# Varying an antibody Fv against a plasmid stabilization system protein

The target, a plasmid stabilization system protein from Verrucomicrobiota: MIRELLRSDYFAADFEIAYAWYWRTAGESIARRYLEAVIRSVESLQRIPGQGRPRYFSHPELADIRSWRVAPPFDAHLVFYRCSENAVLLFRLLHGRRNLPSRLLEPPSAD

The starting antibody Fv: VH: QITLKESGPTLVKPTQTLTLTCTVSGFDVTYYAMHWIRQPPGKALEWLGVITLLGFTTYNAAFMSRLTITKDNSKNQVVLTMNNMDPVDTATYYCARFNYPILAFDYWGQGTLVTVSS VL: DIQMTQSPSSLSASVGDRVTITCKASQDISNYLAWYQQKPGKAPKLLIYDASSRYTGVPDRFSGSGYGTDFTFTISSLQPEDIATYFCQQAYSYPYTFGQGTKLEIK

The site is mostly helical. Target F15, L35, V38 and I39 form a hydrophobic patch under VH L53 and L54, while target Y19, A20 and W23 meet the CDR-H3 loop. Charged target residues, including R7, E16, R32 and E36, lie among these nonpolar surfaces.

Antibody residues are marked VH or VL and numbered sequentially along each chain, not by an antibody scheme. All structures and all gains or losses in binding are computed predictions, with no measurement to confirm them. Each mutant is made from the best design so far and compared with it.

## 1. VH Y100R

VH Y100R is predicted to diminish binding. In CDR-H3, the tyrosine lies against target E16, Y19 and A20. Arginine could in principle pair with the glutamate, but the mutant cannot be placed reliably on the target. Loss of the broad aromatic face is a plausible cause, and tyrosine stays.

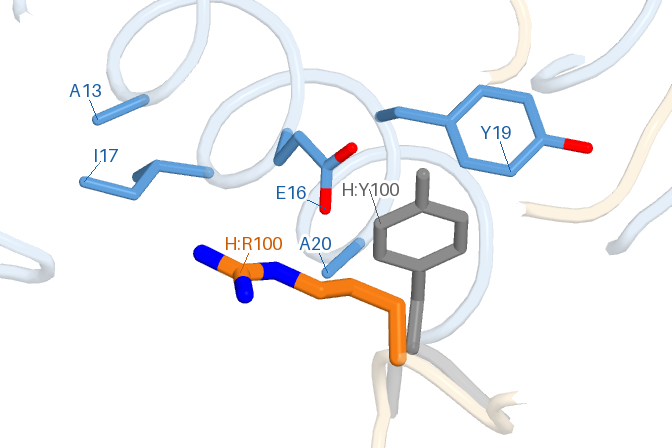
VH Y100R beside target E16, Y19 and A20, with the old side chain gray, the new one orange and target residues blue. The close-ups each come from a single predicted structure, whose polar contacts are dashed; some don't hold up in repeat predictions, and the text doesn't count them.

## 2. VH Y100D

VH Y100D is inferior by the score. Aspartate is too short to cover the same surface and would bring a negative charge near target E16. No dependable complex emerges, but the failure of both charges suggests that the ring itself matters.

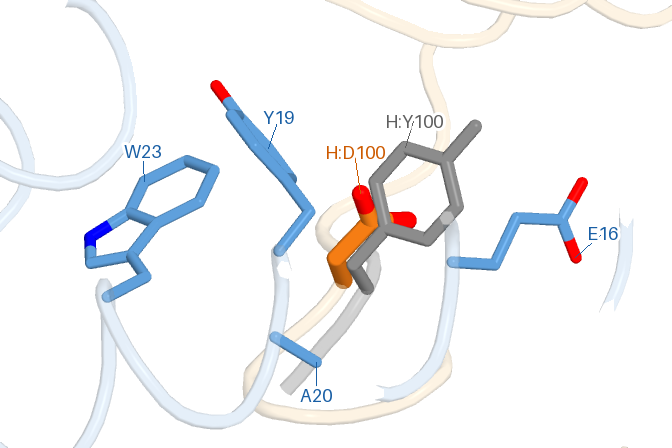
VH Y100D with target E16, Y19, A20 and W23.

## 3. VH T57V

VH T57V leaves predicted binding about the same. This CDR-H2 threonine hydrogen-bonds through the backbone to target R7, whereas valine holds no consistent contact. VH T58 also loses its bond to that arginine and VH F56 leaves target L5, while VH Y100 reaches target W23. These shifts may offset one another, and the starting design is retained.

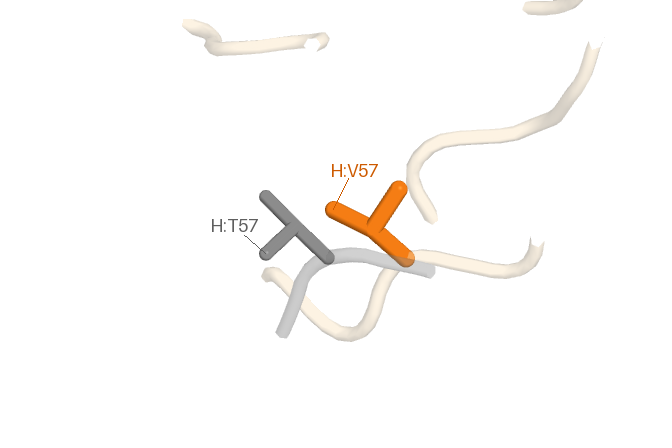
VH T57V, with no target residue near enough to be drawn.

## 4. VH F56E

VH F56E is predicted to boost binding. The CDR-H2 phenylalanine rests against target L5, R7 and F11. Glutamate touches only the arginine but forms a salt bridge with it, and VH Y100 gains contact with target W23. These gains apparently outweigh the loss of hydrogen bonds from VH T57 and T58 to target R7, and of contact between VH L54 and target I39. The change is carried forward.

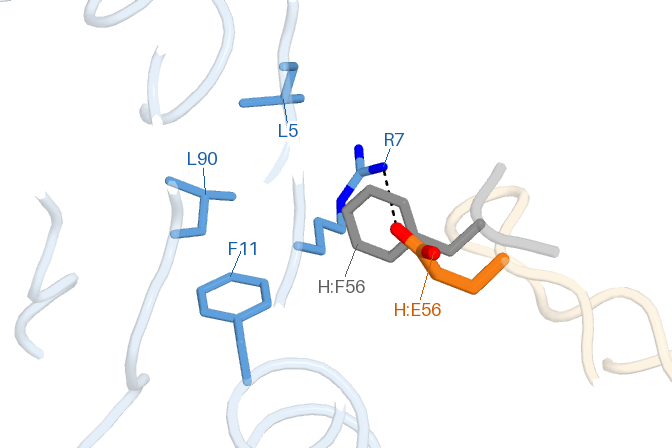
VH F56E among target L5, R7, F11 and L90.

## 5. VH L54I

By the score, VH L54I is far inferior. Leucine sits against target F15 and L35 in the hydrophobic patch. Isoleucine is similarly nonpolar but branches closer to the backbone, and this mutant finds no convincing placement. The patch probably selects for shape as well as hydrophobicity, so leucine remains.

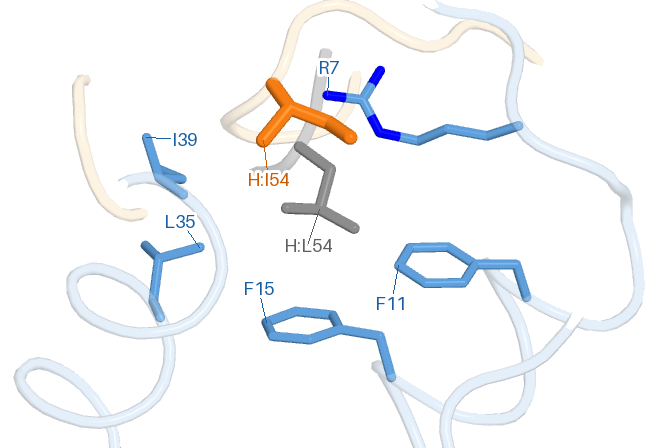
VH L54I laid onto the earlier design's pose, near target F11, F15, L35 and I39.

## 6. VH P101G

VH P101G is superior by the score. The CDR-H3 proline touches target W23 and has a backbone hydrogen bond to target R24; glycine keeps only the bond. Elsewhere, VH Y100 gains a hydrogen bond to target E16, VH L103 meets target R24, and VH E56 meets target A12. Removing the proline's constraint may let the loop settle more closely. The best design so far now carries VH F56E/P101G.

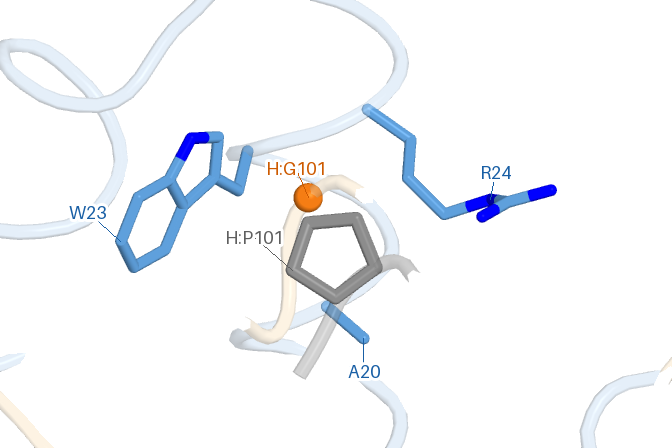
VH P101G beside target A20, W23 and R24.

## 7. VH L53W

VH L53W is predicted to diminish binding sharply. This CDR-H2 leucine fits among target F15, Y19 and L35. The tryptophan mutant has no reliable bound structure, so crowding by the much larger ring is only an inference. The change is dropped.

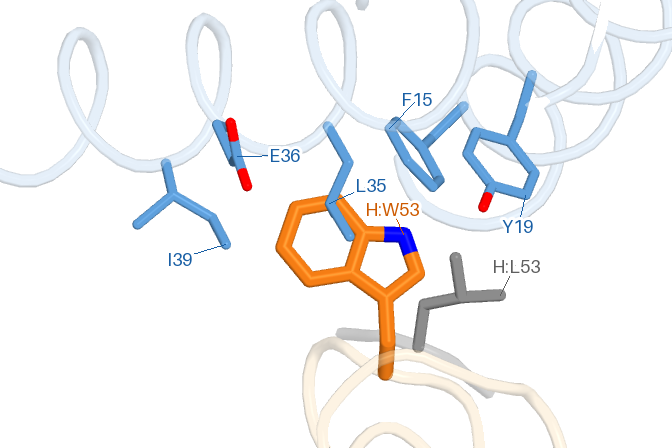
VH L53W overlaid on the earlier design's pose, with target F15, Y19 and L35.

## 8. VH T52E

With VH T52E, the score is essentially unchanged. Both threonine and glutamate touch target E16 from CDR-H2, but glutamate puts like charges together. Target E16 loses its hydrogen bonds to VH Y100 and VL Y94, and VH E56 comes near the similarly charged target D9. These unfavorable-looking contacts do not explain the neutral result. Threonine is kept.

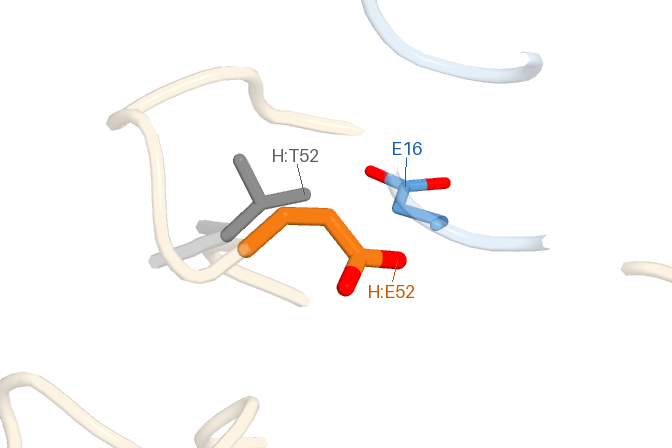
VH T52E next to target E16.

## 9. VH Y31R

VH Y31R proves far inferior by the score. The CDR-H1 tyrosine lies along target R32 and L35, hydrogen-bonds to target E36, and has a backbone bond to target Y19. The arginine mutant yields no trustworthy complex. It removes the ring and may be repelled by target R32, and it is not kept.

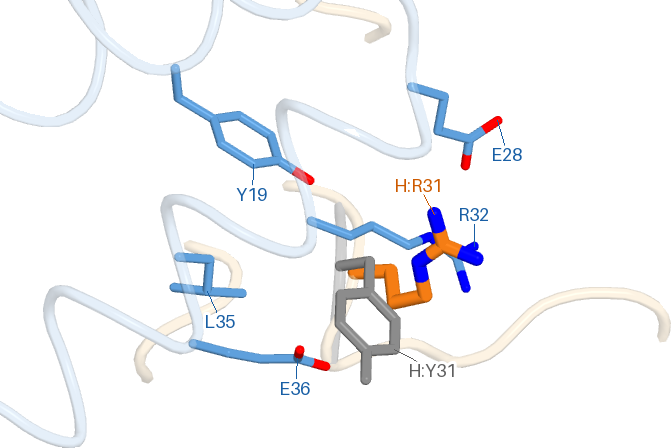
VH Y31R laid onto the earlier design's pose, among target Y19, R32, L35 and E36.

## 10. VL D50Y

VL D50Y is predicted to diminish binding greatly. The CDR-L2 aspartate forms a salt bridge with target R24, which a bulky, neutral tyrosine cannot reproduce. The mutant's placement is uncertain, so lost charge and added bulk both remain possible causes. Aspartate stays.

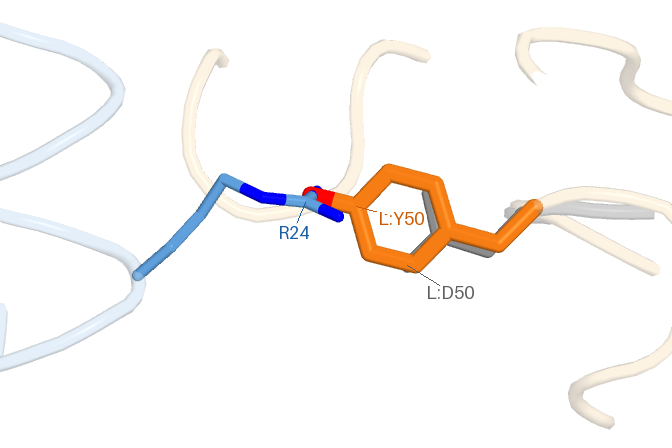
VL D50Y superimposed on the earlier design's pose, beside target R24.

## 11. VH N99S

The VH N99S mutant is far inferior by the score and is set aside. Asparagine only grazes target W23, yet with serine no dependable binding arrangement is found. So light a contact does not explain the loss; the asparagine may help hold CDR-H3 in shape.

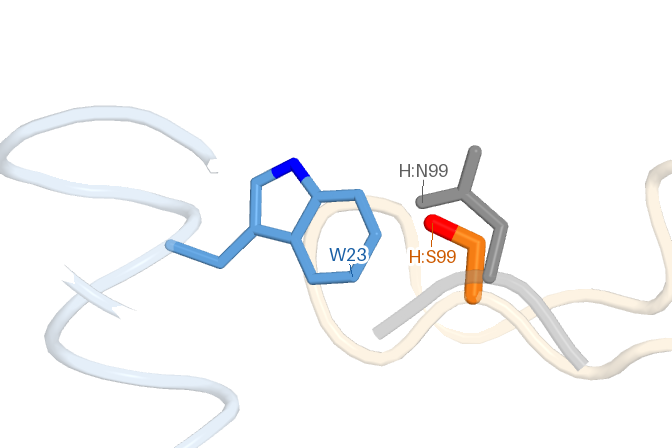
VH N99S overlaid on the earlier design's pose, near target W23.

## 12. VH E56F

VH E56F is predicted to boost binding. Phenylalanine gives up the salt bridge but still touches target R7 and A12, and adds target F11. VH L54 regains target I39, VH T57 recovers its backbone bond to target R7, and VH N99 settles against target W23.

This reverses the change in mutant 4. The only sequence difference between the two comparisons is VH P101G, which suggests that the preference here depends on CDR-H3. The best design so far now differs from the start by VH P101G alone.

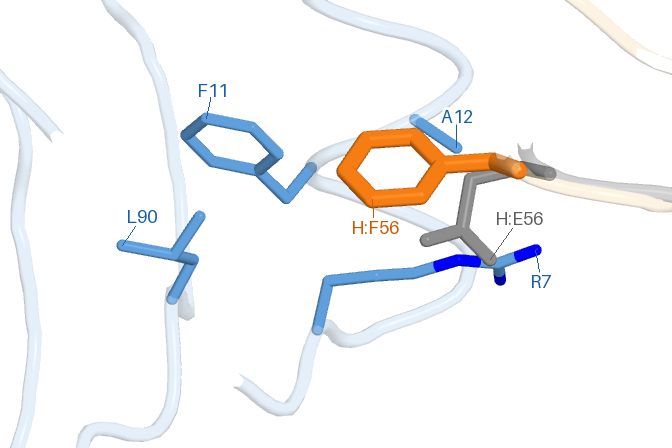
VH E56F among target R7, F11, A12 and L90.

## 13. VH Y31D

VH Y31D comes out inferior by the score. Aspartate forms a salt bridge and a backbone hydrogen bond with target R32, but abandons the tyrosine's contacts with target Y19, L35 and E36. VH Y32, L53 and N99 also lose target E28, F15 and W23, respectively. New contacts of VH T52 with target E16 and VL Y92 with target A110 apparently cannot compensate. Tyrosine is retained, its wide reach seemingly worth more than a charge pair.

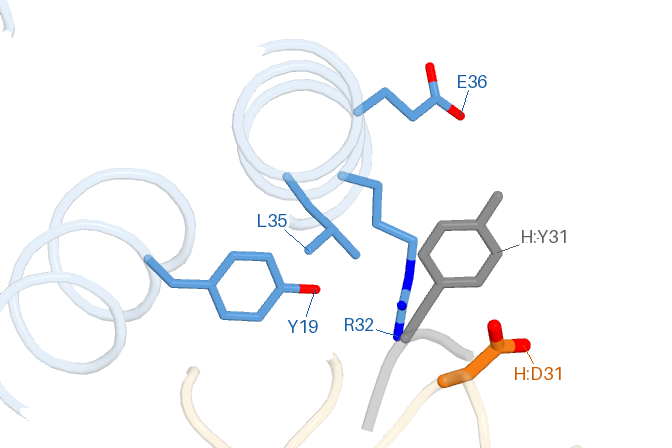
VH Y31D with target Y19, R32, L35 and E36.

## 14. VH T52F

VH T52F is predicted to diminish binding. Threonine only brushes target E16 in this design. Phenylalanine makes fuller contact, while VH N99 loses its hold on target W23. A large nonpolar ring may be a poor neighbor for a carboxylate that needs water or hydrogen bonds. The change is discarded.

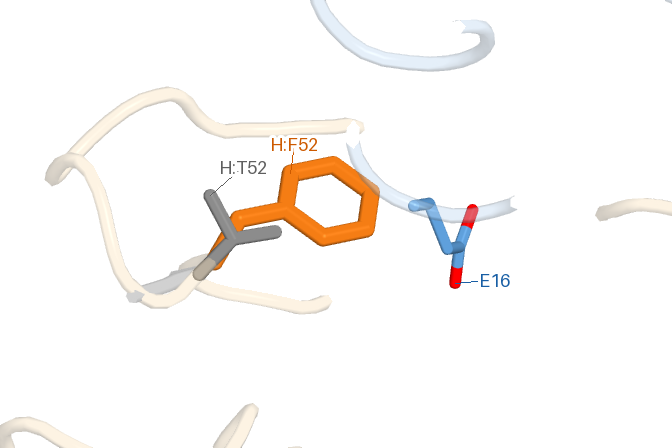
VH T52F beside target E16.

## 15. VH Y100R

Tried now alongside VH G101, VH Y100R is far inferior by the score. The tyrosine here covers target E16, Y19, A20 and W23 and hydrogen-bonds to the glutamate. Arginine again gives no reliable complex. The penalty exceeds that in mutant 1, perhaps because there is now more to lose, and tyrosine stays.

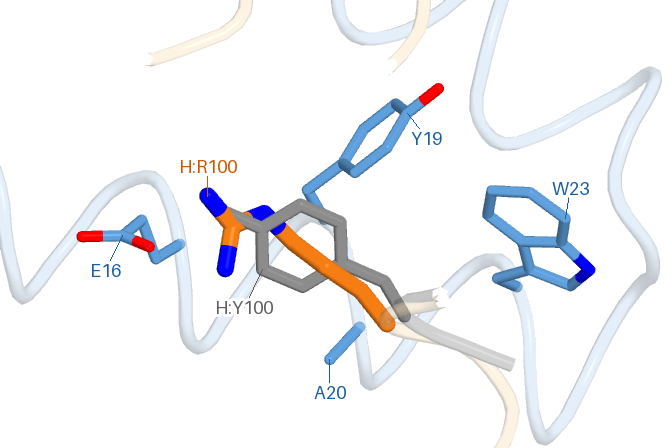
VH Y100R laid onto the earlier design's pose, with target E16, Y19, A20 and W23.

## 16. VH T30R

VH T30R makes little difference to predicted binding. Threonine and arginine alike only skim target L35, suggesting that this CDR-H1 position has room for a long side chain but offers it no partner. The change is not carried forward.

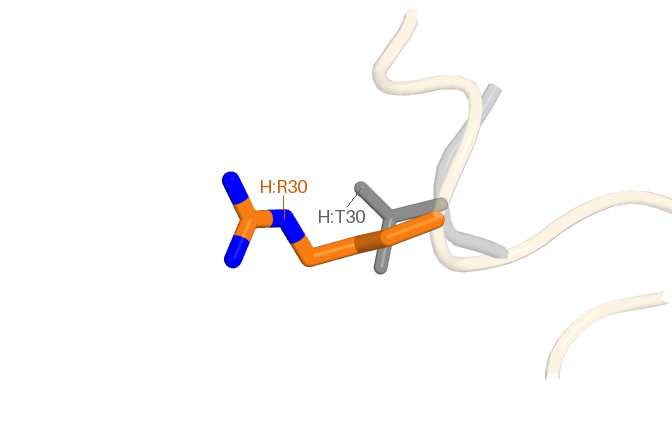
VH T30R, with no target residue close enough to be shown.

## 17. VH L53P

By the score, VH L53P is superior. Proline keeps the leucine's contacts with target Y19 and L35 but no longer reaches target F15. VH T52 moves against target E16, while VH N99 loses contact with target W23. The contacts alone do not account for the gain; proline may steady CDR-H2 in a suitable shape. A compact residue also fits the idea that tryptophan crowds this spot. The change is kept.

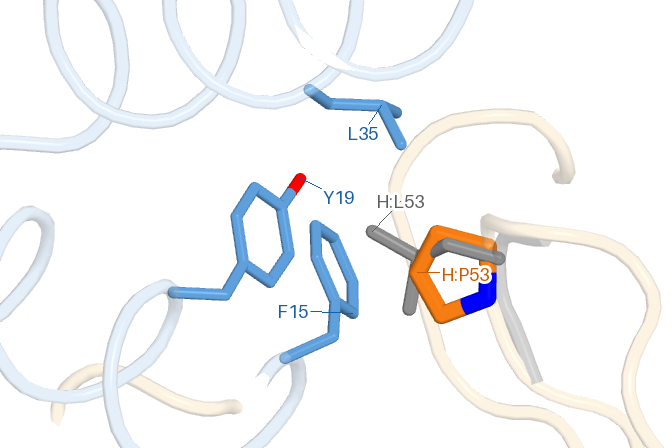
VH L53P among target F15, Y19 and L35.

## 18. VL Y96L

VL Y96L scores about level with the best design so far. Neither residue makes a lasting target contact from this CDR-L3 position, which is consistent with the neutral outcome. Tyrosine remains.

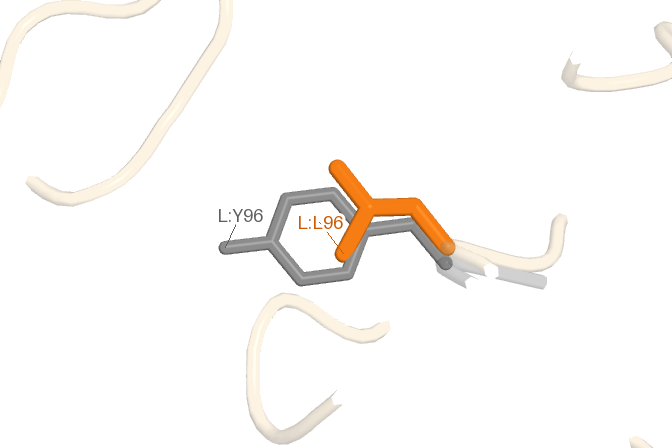
VL Y96L, with no target residue within drawing range.

## The resulting design and what the target favors

The best design overall: VH: QITLKESGPTLVKPTQTLTLTCTVSGFDVTYYAMHWIRQPPGKALEWLGVITPLGFTTYNAAFMSRLTITKDNSKNQVVLTMNNMDPVDTATYYCARFNYGILAFDYWGQGTLVTVSS VL: DIQMTQSPSSLSASVGDRVTITCKASQDISNYLAWYQQKPGKAPKLLIYDASSRYTGVPDRFSGSGYGTDFTFTISSLQPEDIATYFCQQAYSYPYTFGQGTKLEIK

It carries VH L53P/P101G, is far superior to the start by the score, and has a confidently predicted interface.

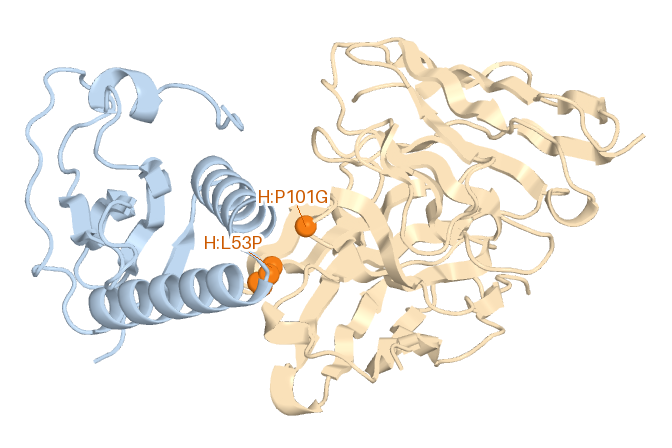
The whole final complex, with the target pale blue, the antibody pale orange and the changes VH L53P/P101G as orange spheres.

The predictions favor an aromatic and nonpolar center. VH Y31 and Y100 each combine broad packing with a hydrogen bond to a glutamate, target E36 and E16 respectively. Leucine at VH 54 suits target F15, L35 and V38, with a compact proline at VH 53 against target Y19 and L35. With glycine at VH 101, phenylalanine is preferred to glutamate at VH 56, over target R7, F11 and A12.

Polar partners complete the modelled interface. Target R24 takes a salt bridge from acidic VL D50 and a backbone bond from VH G101, while target E16 also bonds to VL Y94. Asparagine is favored over serine at VH 99 despite making little contact.

The predictions argue against charged replacements for the tyrosines at VH 31 and 100, large rings at VH 52, VH 53 or VL 50, and isoleucine at VH 54. The changes tried at VH 30, VH 57 and VL 96 offer little. What the predictions reward is keeping the main contact side chains while adjusting the loop residues next to them.